Mutating an antibody Fv against a GFA family protein

The target is a GFA family protein from Alphaproteobacteria: MKGDLTGSCLCGAVRYTLRDGFRFRPYACHCTDCQTRTGSAFSEHMLFARQDLRIEGELDSGLYNQPSGAVSTIWGCARCKVRIFAESDQRDGFASLRCGTLDRSAEVVPAAHLWVSSKQAWLTLPDGVPALSEQPRT

The starting binder is an antibody Fv: VH: QVQLQESGPGLVAPSQSLSITCTVSGFSLTTSGVNWVRQPPGKGLEWLGMIQSGGNTGYNSALKSRLSISKDNSKSQVFLKMNSLHTDDTARYYCARNYNIFMDYWGQGTTLTVSS VL: DIVLTQSPASLSASVGETVTITCRASGNAYNIVAWYQQKQGKSPQLLVYYADVLEDGVPSRFSGSGSGTQYSLKINSLQPEDFGSYYCQHRKGLRITFGGGTKLEIK

Predicted complex (target, then binder):
Amino acid sequence: MKGDLTGSCLCGAVRYTLRDGFRFRPYACHCTDCQTRTGSAFSEHMLFARQDLRIEGELDSGLYNQPSGAVSTIWGCARCKVRIFAESDQRDGFASLRCGTLDRSAEVVPAAHLWVSSKQAWLTLPDGVPALSEQPRT
Amino acid sequence: QVQLQESGPGLVAPSQSLSITCTVSGFSLTTSGVNWVRQPPGKGLEWLGMIQSGGNTGYNSALKSRLSISKDNSKSQVFLKMNSLHTDDTARYYCARNYNIFMDYWGQGTTLTVSS
Amino acid sequence: DIVLTQSPASLSASVGETVTITCRASGNAYNIVAWYQQKQGKSPQLLVYYADVLEDGVPSRFSGSGSGTQYSLKINSLQPEDFGSYYCQHRKGLRITFGGGTKLEIK
Repeated sequence: MKGDLTGSCLCGAVRYTLRDGFRFRPYACHCTDCQTRTGSAFSEHMLFARQDLRIEGELDSGLYNQPSGAVSTIWGCARCKVRIFAESDQRDGFASLRCGTLDRSAEVVPAAHLWVSSKQAWLTLPDGVPALSEQPRT
Repeated sequence: QVQLQESGPGLVAPSQSLSITCTVSGFSLTTSGVNWVRQPPGKGLEWLGMIQSGGNTGYNSALKSRLSISKDNSKSQVFLKMNSLHTDDTARYYCARNYNIFMDYWGQGTTLTVSS
Repeated sequence: DIVLTQSPASLSASVGETVTITCRASGNAYNIVAWYQQKQGKSPQLLVYYADVLEDGVPSRFSGSGSGTQYSLKINSLQPEDFGSYYCQHRKGLRITFGGGTKLEIK
């Protein structure tokens, strides 16, 4: 996905612009924490440069201790609680966008699938897309 | 019409505790957070802390051991408590509505003098 | 916590002049910078957010700029109502930091 992107929470109280800039390709996470957090089989995320995100509306936060030991701050709409993005204490300058909040969410194509060891069995992944049993090794 | 109004004791002796109330109208504490900021006479702004709509708090690290922020959503009130007052705590105390990463509406402030 | 250093601490200028106030962050602020105006005896008012976005109702003679560790507020063609104090502000997580302030005086 290229160019400026826009998105919102469900109730419309929060809207954002993600200015064009450095981005990683989207990925899907199949871990059980992501399943619990979304109430779905997986979550879709895109890493982006924090300086490119502009938000209108009020956000609230929660803390999440990742299995890796990293602490994430989860930012969501203060009214409807839809998650917009998360920041990690181990990745300064970048944040993770919840791709389903994009106006152009239908164009999201995961470039990788993480934590497929806990993927729901009914789900068939595309051929030729990397599928990692857990997180990538650094 | 968004409004915030601070009310406090005005004068307090050293070593005592401060309690200031911010009463808000025109918005809900269930959807907006509130910040506390002080300004000593003739000096700049110093952020003290915040409480988010969900109840999470953040504090100025230098003052954290003496500060407590709480709220009552049903009364539309936010409370600042500060213990072990010094004369250096003499300042005008503001509450301000949090909007995103900024403060868009401010109260008029209330003056606290810490003096024997 | 990021420390914000404003300069100059005070500034004298005439009506009609253009002035620039700077805010230097001790580390990258990622454009998460706001500017406030405080007129004598009044509460602060938001002017600029995200480094360069004007708040609604703020005159176009105000502009913000910057990135990384260096941010600026520019006031073109000063008006009598522009004199007062100016503060930059950054937020990281649940913590907020103000700069030390810049007092803008007439003459």

Numbering runs sequentially along each chain, without an antibody numbering scheme. Binder residues are marked VH or VL, and unmarked residues belong to the target. Every structure and binding effect here is predicted by computation, not measured in a laboratory.

The site centres on target residues R50 to S61, which run from a helix through a strand and a short loop into another strand. VL covers the basic end, around R50 and R54, while VH covers acidic E58 and D60. Both chains reach E56. Each mutant is made from and compared with the incumbent, the best design so far.

The first mutant has S to Y at VH position 53, Y to D at VH position 99 and Y to R at VL position 49. Its predicted effect is to reduce binding greatly. No reliable pose emerges, so only the old contacts offer clues. VH S53 hydrogen-bonds to D60, and both original tyrosines to E56. A ring may crowd D60, and aspartate may repel E56, but the effects cannot be separated.

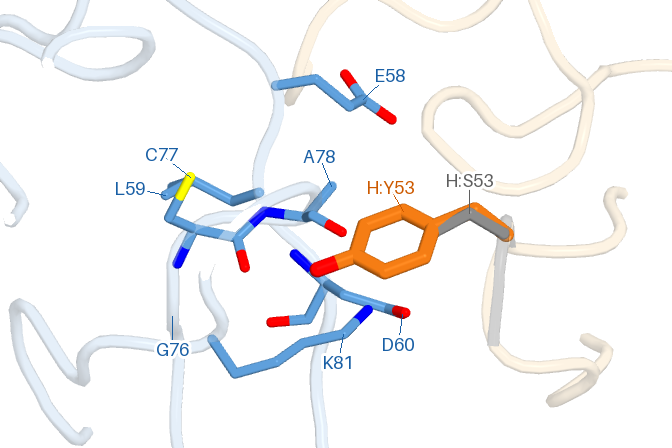
S to Y at VH position 53, laid onto the incumbent's pose near D60, A78 and K81, with the old side chain gray, the new one orange and target residues blue. The close-ups each come from a single predicted structure, whose polar contacts are dashed; only those that persist from model to model count as bonds in the text.

With T to R at VH position 31, N to E at VH position 98 and I to N at VL position 32, binding probably deteriorates sharply. Originally, VH T31 rests against R79, VH N98 hydrogen-bonds to E58, and VL I32 lies against R50. The new contacts are uncertain, though placing an acid beside E58 is a plausible cost.

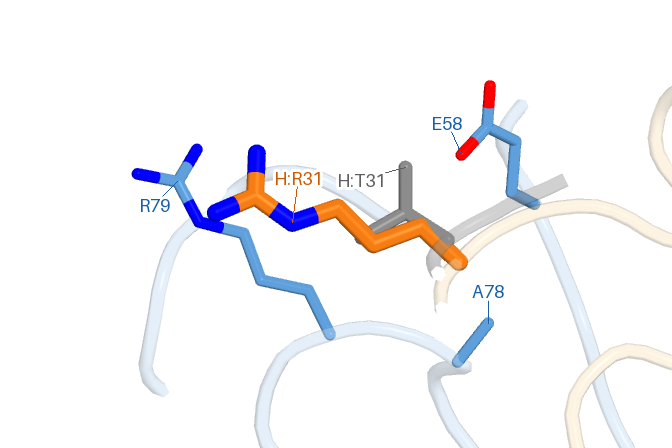
T to R at VH position 31, with E58, A78 and R79.

The mutant with T to W at VH position 30 and G to F at VH position 54 is predicted to grip far less tightly. VH T30 only grazes A78, while the VH G54 backbone hydrogen-bonds to D60. The mutant cannot be placed with confidence. Its rings may not fit, or CDR-H2 may need glycine's backbone freedom.

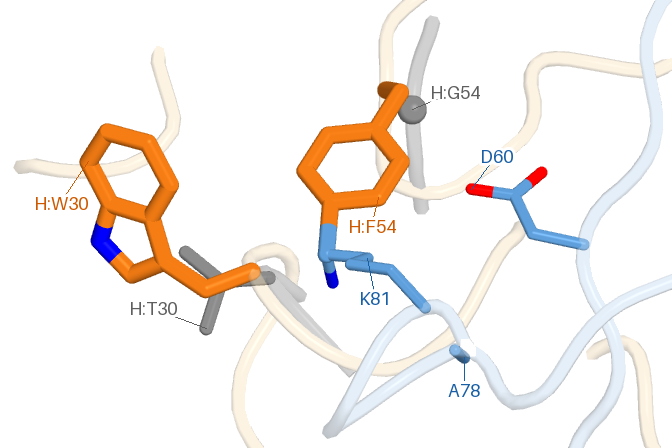
T to W at VH position 30 and G to F at VH position 54, with D60, A78 and K81.

Y to I at VL position 30, with Y to R at VL position 49, leaves predicted affinity severely compromised. VL Y30 lies against Q51, D92 and G93 and hydrogen-bonds to D92, while framework residue VL Y49 both touches and bonds to E56. Tyrosine offers a flat face and a hydroxyl together. Losing either ring could matter, but there is no dependable pose to check.

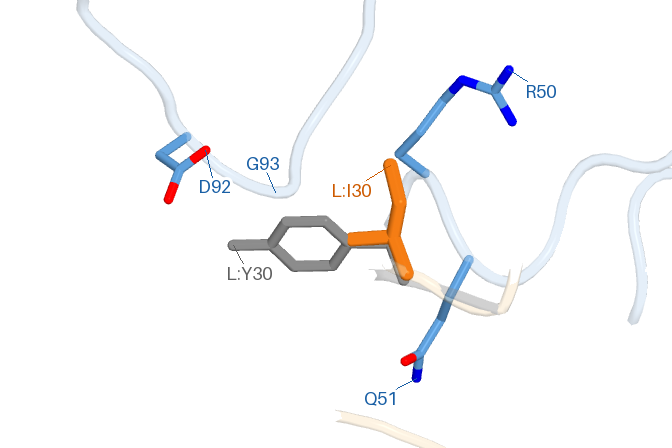
Y to I at VL position 30, with R50, Q51, D92 and G93.

For S to T at VH position 53 plus N to S at VH position 56, expected affinity falls steeply. The original CDR-H2 residues hydrogen-bond to D60 and the S61 backbone, respectively. Although the new pose is unresolved, the result suggests that staying polar is insufficient: an added methyl or a shorter reach can spoil hydrogen-bond geometry.

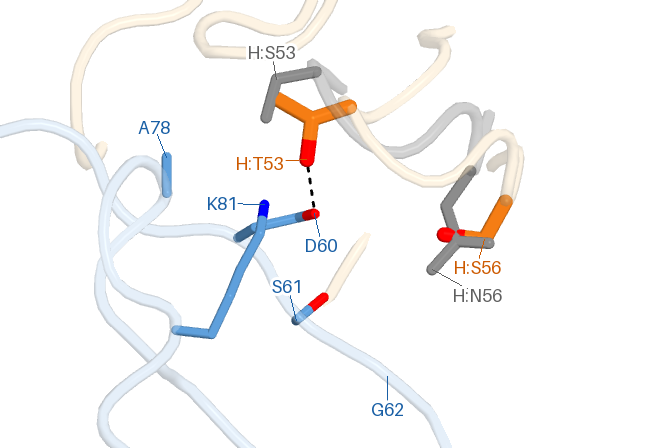
S to T at VH position 53 and N to S at VH position 56, with D60, S61 and G62.

Combining V to I at VH position 34, Q to L at VH position 52 and Y to I at VH position 99 is predicted to be very harmful to binding. VH V34 has no stable contact, but VH Q52 hydrogen-bonds to S61, and VH Y99 to E56 and the G57 backbone. Hydrocarbon side chains cannot make such bonds, a possible explanation in the absence of a trustworthy pose.

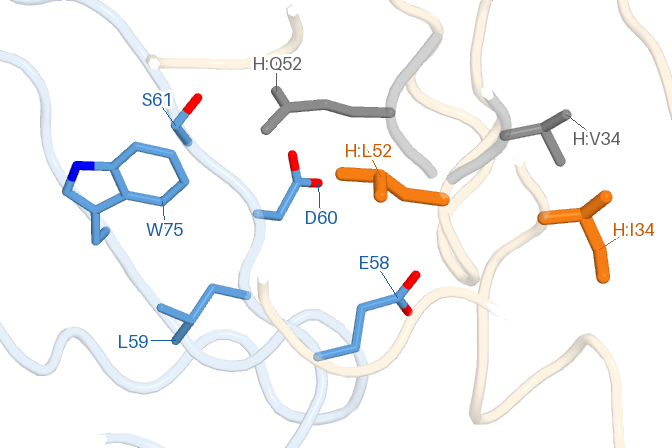
Q to L at VH position 52 and V to I at VH position 34, with E58, D60 and S61.

What Y to V at VL position 50 does to modelled binding is weaken it greatly. This CDR-L2 tyrosine lies along R54 and hydrogen-bonds to the I55 backbone. The mutant's pose is uncertain, but as a lone mutation it isolates the position: valine presumably lacks the necessary reach and hydroxyl. The starting design remains the incumbent.

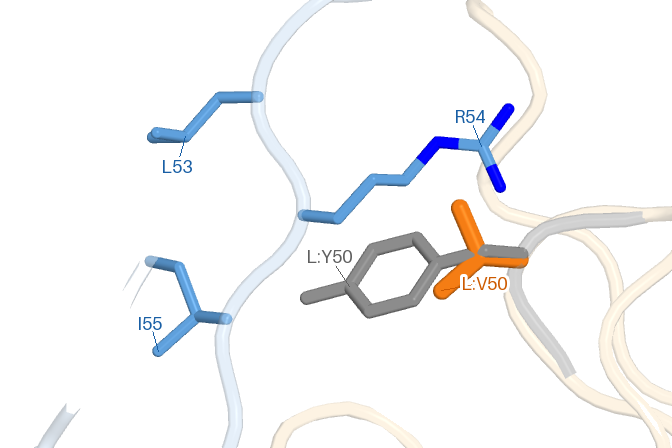
Y to V at VL position 50, laid onto the incumbent's pose near L53, R54 and I55.

With F to R at VH position 102, binding probably improves. The CDR-H3 phenylalanine makes no lasting contact, whereas arginine forms a salt bridge with E56, apparently putting an idle position to work through its length and positive charge. VH N100 also gains a hydrogen bond to the G57 backbone. This mutant becomes the incumbent.

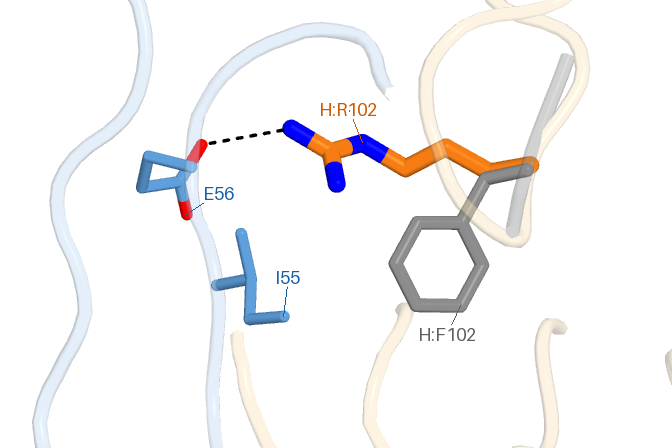
F to R at VH position 102, with I55 and E56.

The mutant with G to N at VH position 33 and I to E at VL position 32 is expected to hold the target more tightly. In the incumbent, VH G33 only brushes E58; asparagine rests against it and hydrogen-bonds to the L59 backbone. VL E32 replaces simple packing on R50 with a salt bridge. Either mutation could supply the gain, and both carry forward.

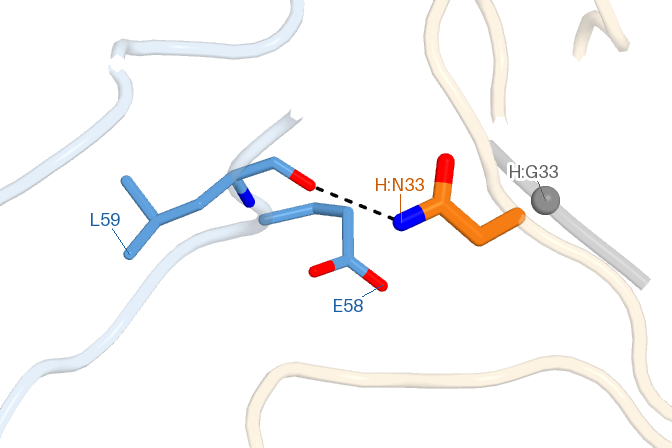
G to N at VH position 33, with E58 and L59.

N to Y at VH position 100, A to L at VL position 29 and N to D at VL position 31 together leave predicted affinity improved. VH Y100 gives up asparagine's hydrogen bond to the I55 backbone, keeps the backbone bond to E58, and nestles against I55, L59, W75 and F85, a hydrophobic patch suited to a ring. VL D31 turns a glancing contact with R19 into a salt bridge, while VL position 29 still makes no steady contact. Elsewhere, VL R91 pairs with E87, and VH S53 adds bonds to D60 and A78. The ring and the new charge pairs are plausible contributors, and all three mutations enter the incumbent.

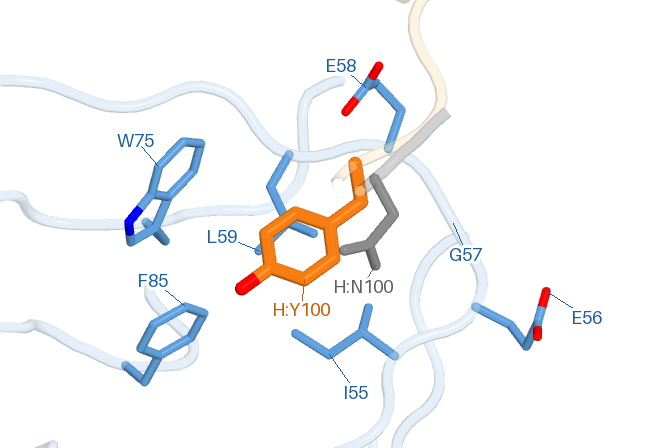
N to Y at VH position 100, with I55, L59, W75 and F85.

For G to I at VL position 93, computed affinity falls. The CDR-L3 glycine scarcely reaches W75 and E87, whereas isoleucine presses against E87, S88 and D89. Added contact does not itself explain the loss. A greasy side chain may suit this polar patch poorly, or the loop may need glycine's flexibility.

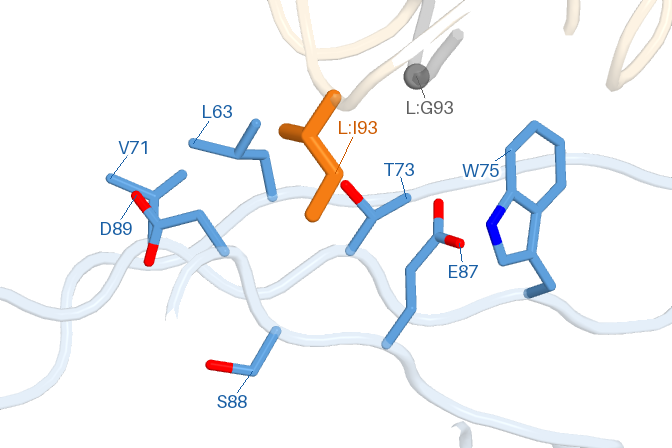
G to I at VL position 93, with W75, E87, S88 and D89.

Pairing M to L at VH position 103 with G to I at VL position 93 is predicted to harm binding. Neither residue at VH position 103 engages the target steadily, and VL I93 meets the same polar patch. The pose shifts: VH N33 loses its hold on E58 and L59, and VH T31 moves from R79 to A78. New CDR-H2 contacts with S61 and L63 apparently fail to compensate.

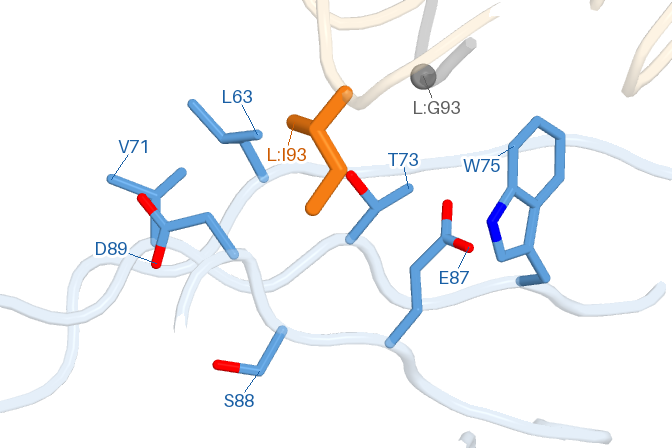
G to I at VL position 93 in the double mutant, with L63, E87, S88 and D89.

The predicted effect of S to G at VH position 53, N to G at VH position 56 and D to N at VL position 31 is to reduce binding. The glycines forfeit hydrogen bonds to D60, A78 and S61, and neutral VL N31 loses the R19 salt bridge. These polar contacts seem valuable collectively, though their shares are unknown. The incumbent stands.

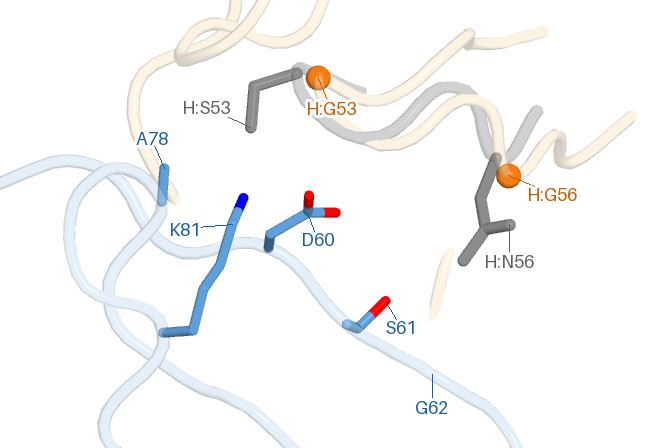
S to G at VH position 53 and N to G at VH position 56, with D60, S61 and A78.

With N to G at VH position 33, Y to N at VH position 99 and M to L at VH position 103, binding probably improves. The restored glycine trades asparagine's contacts for a backbone hydrogen bond to E58. VH N99 only skims G57 and E58, where tyrosine packed and bonded, and VH L103 makes no steady contact. Meanwhile VH N98 settles against E58, VL Y49 settles against E56, and VL D31 adds a salt bridge to R54, although other contacts go, including the bridge from VL R91 to E87. This mixed exchange does not clearly explain the gain. All three mutations are kept.

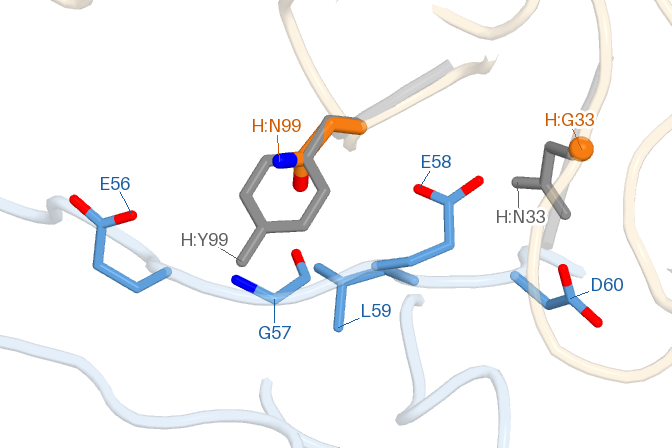
Y to N at VH position 99 and N to G at VH position 33, with E56, G57, E58 and L59.

The mutant with T to I at VH position 31 is modelled as gripping less tightly. Isoleucine keeps threonine's contact with R79 and also reaches E58, but VH N98 loses its packing there. A nonpolar group may be displacing a better partner for the acid, and the mutation is dropped.

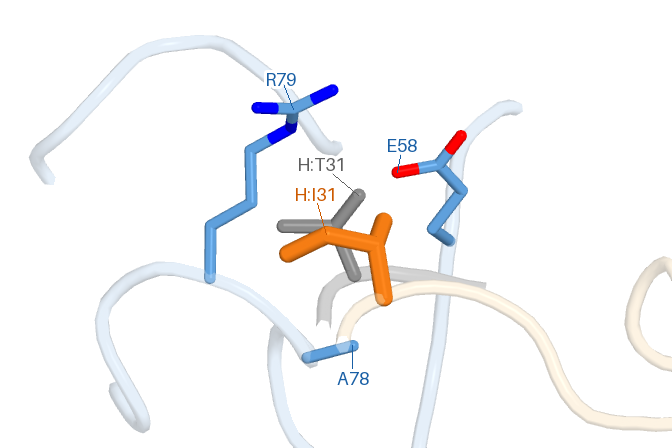
T to I at VH position 31, with E58, A78 and R79.

The best design overall carries VH N99, Y100, R102 and L103 with VL L29, D31 and E32, and is predicted to bind far better than the start.

Its sequence is: VH: QVQLQESGPGLVAPSQSLSITCTVSGFSLTTSGVNWVRQPPGKGLEWLGMIQSGGNTGYNSALKSRLSISKDNSKSQVFLKMNSLHTDDTARYYCARNNYIRLDYWGQGTTLTVSS VL: DIVLTQSPASLSASVGETVTITCRASGNLYDEVAWYQQKQGKSPQLLVYYADVLEDGVPSRFSGSGSGTQYSLKINSLQPEDFGSYYCQHRKGLRITFGGGTKLEIK

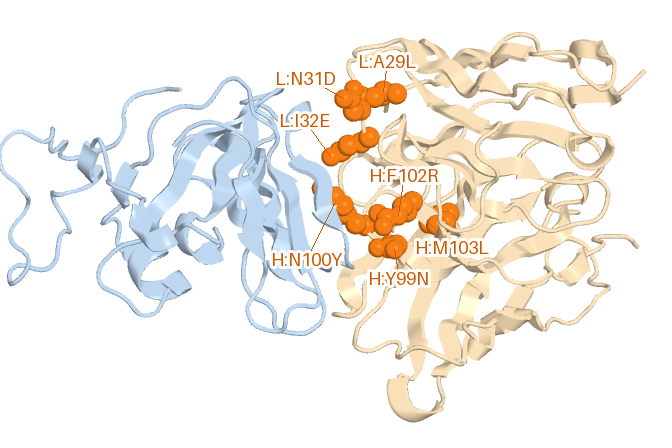
The final complex, with the target pale blue, the binder pale orange and side chains that differ from the start as orange spheres.

The predictions favor matching this target's charges: arginine at VH position 102 for E56, and acids at VL positions 31, 32 and 52 for R19, R50 and R54. They favor an aromatic ring at VH position 100 against the hydrophobic patch, and tyrosines at VL positions 30, 49 and 50. Of these, only VH R102 and VL Y50 are supported by single mutations.

Along E58 to S61, they favor glycine at VH positions 33 and 54 and the hydrogen bonding of VH Q52, S53, N56 and N98. They disfavor reshaping CDR-H2, placing isoleucine at VH position 31 or VL position 93 and, less certainly, adding acids beside E56 and E58.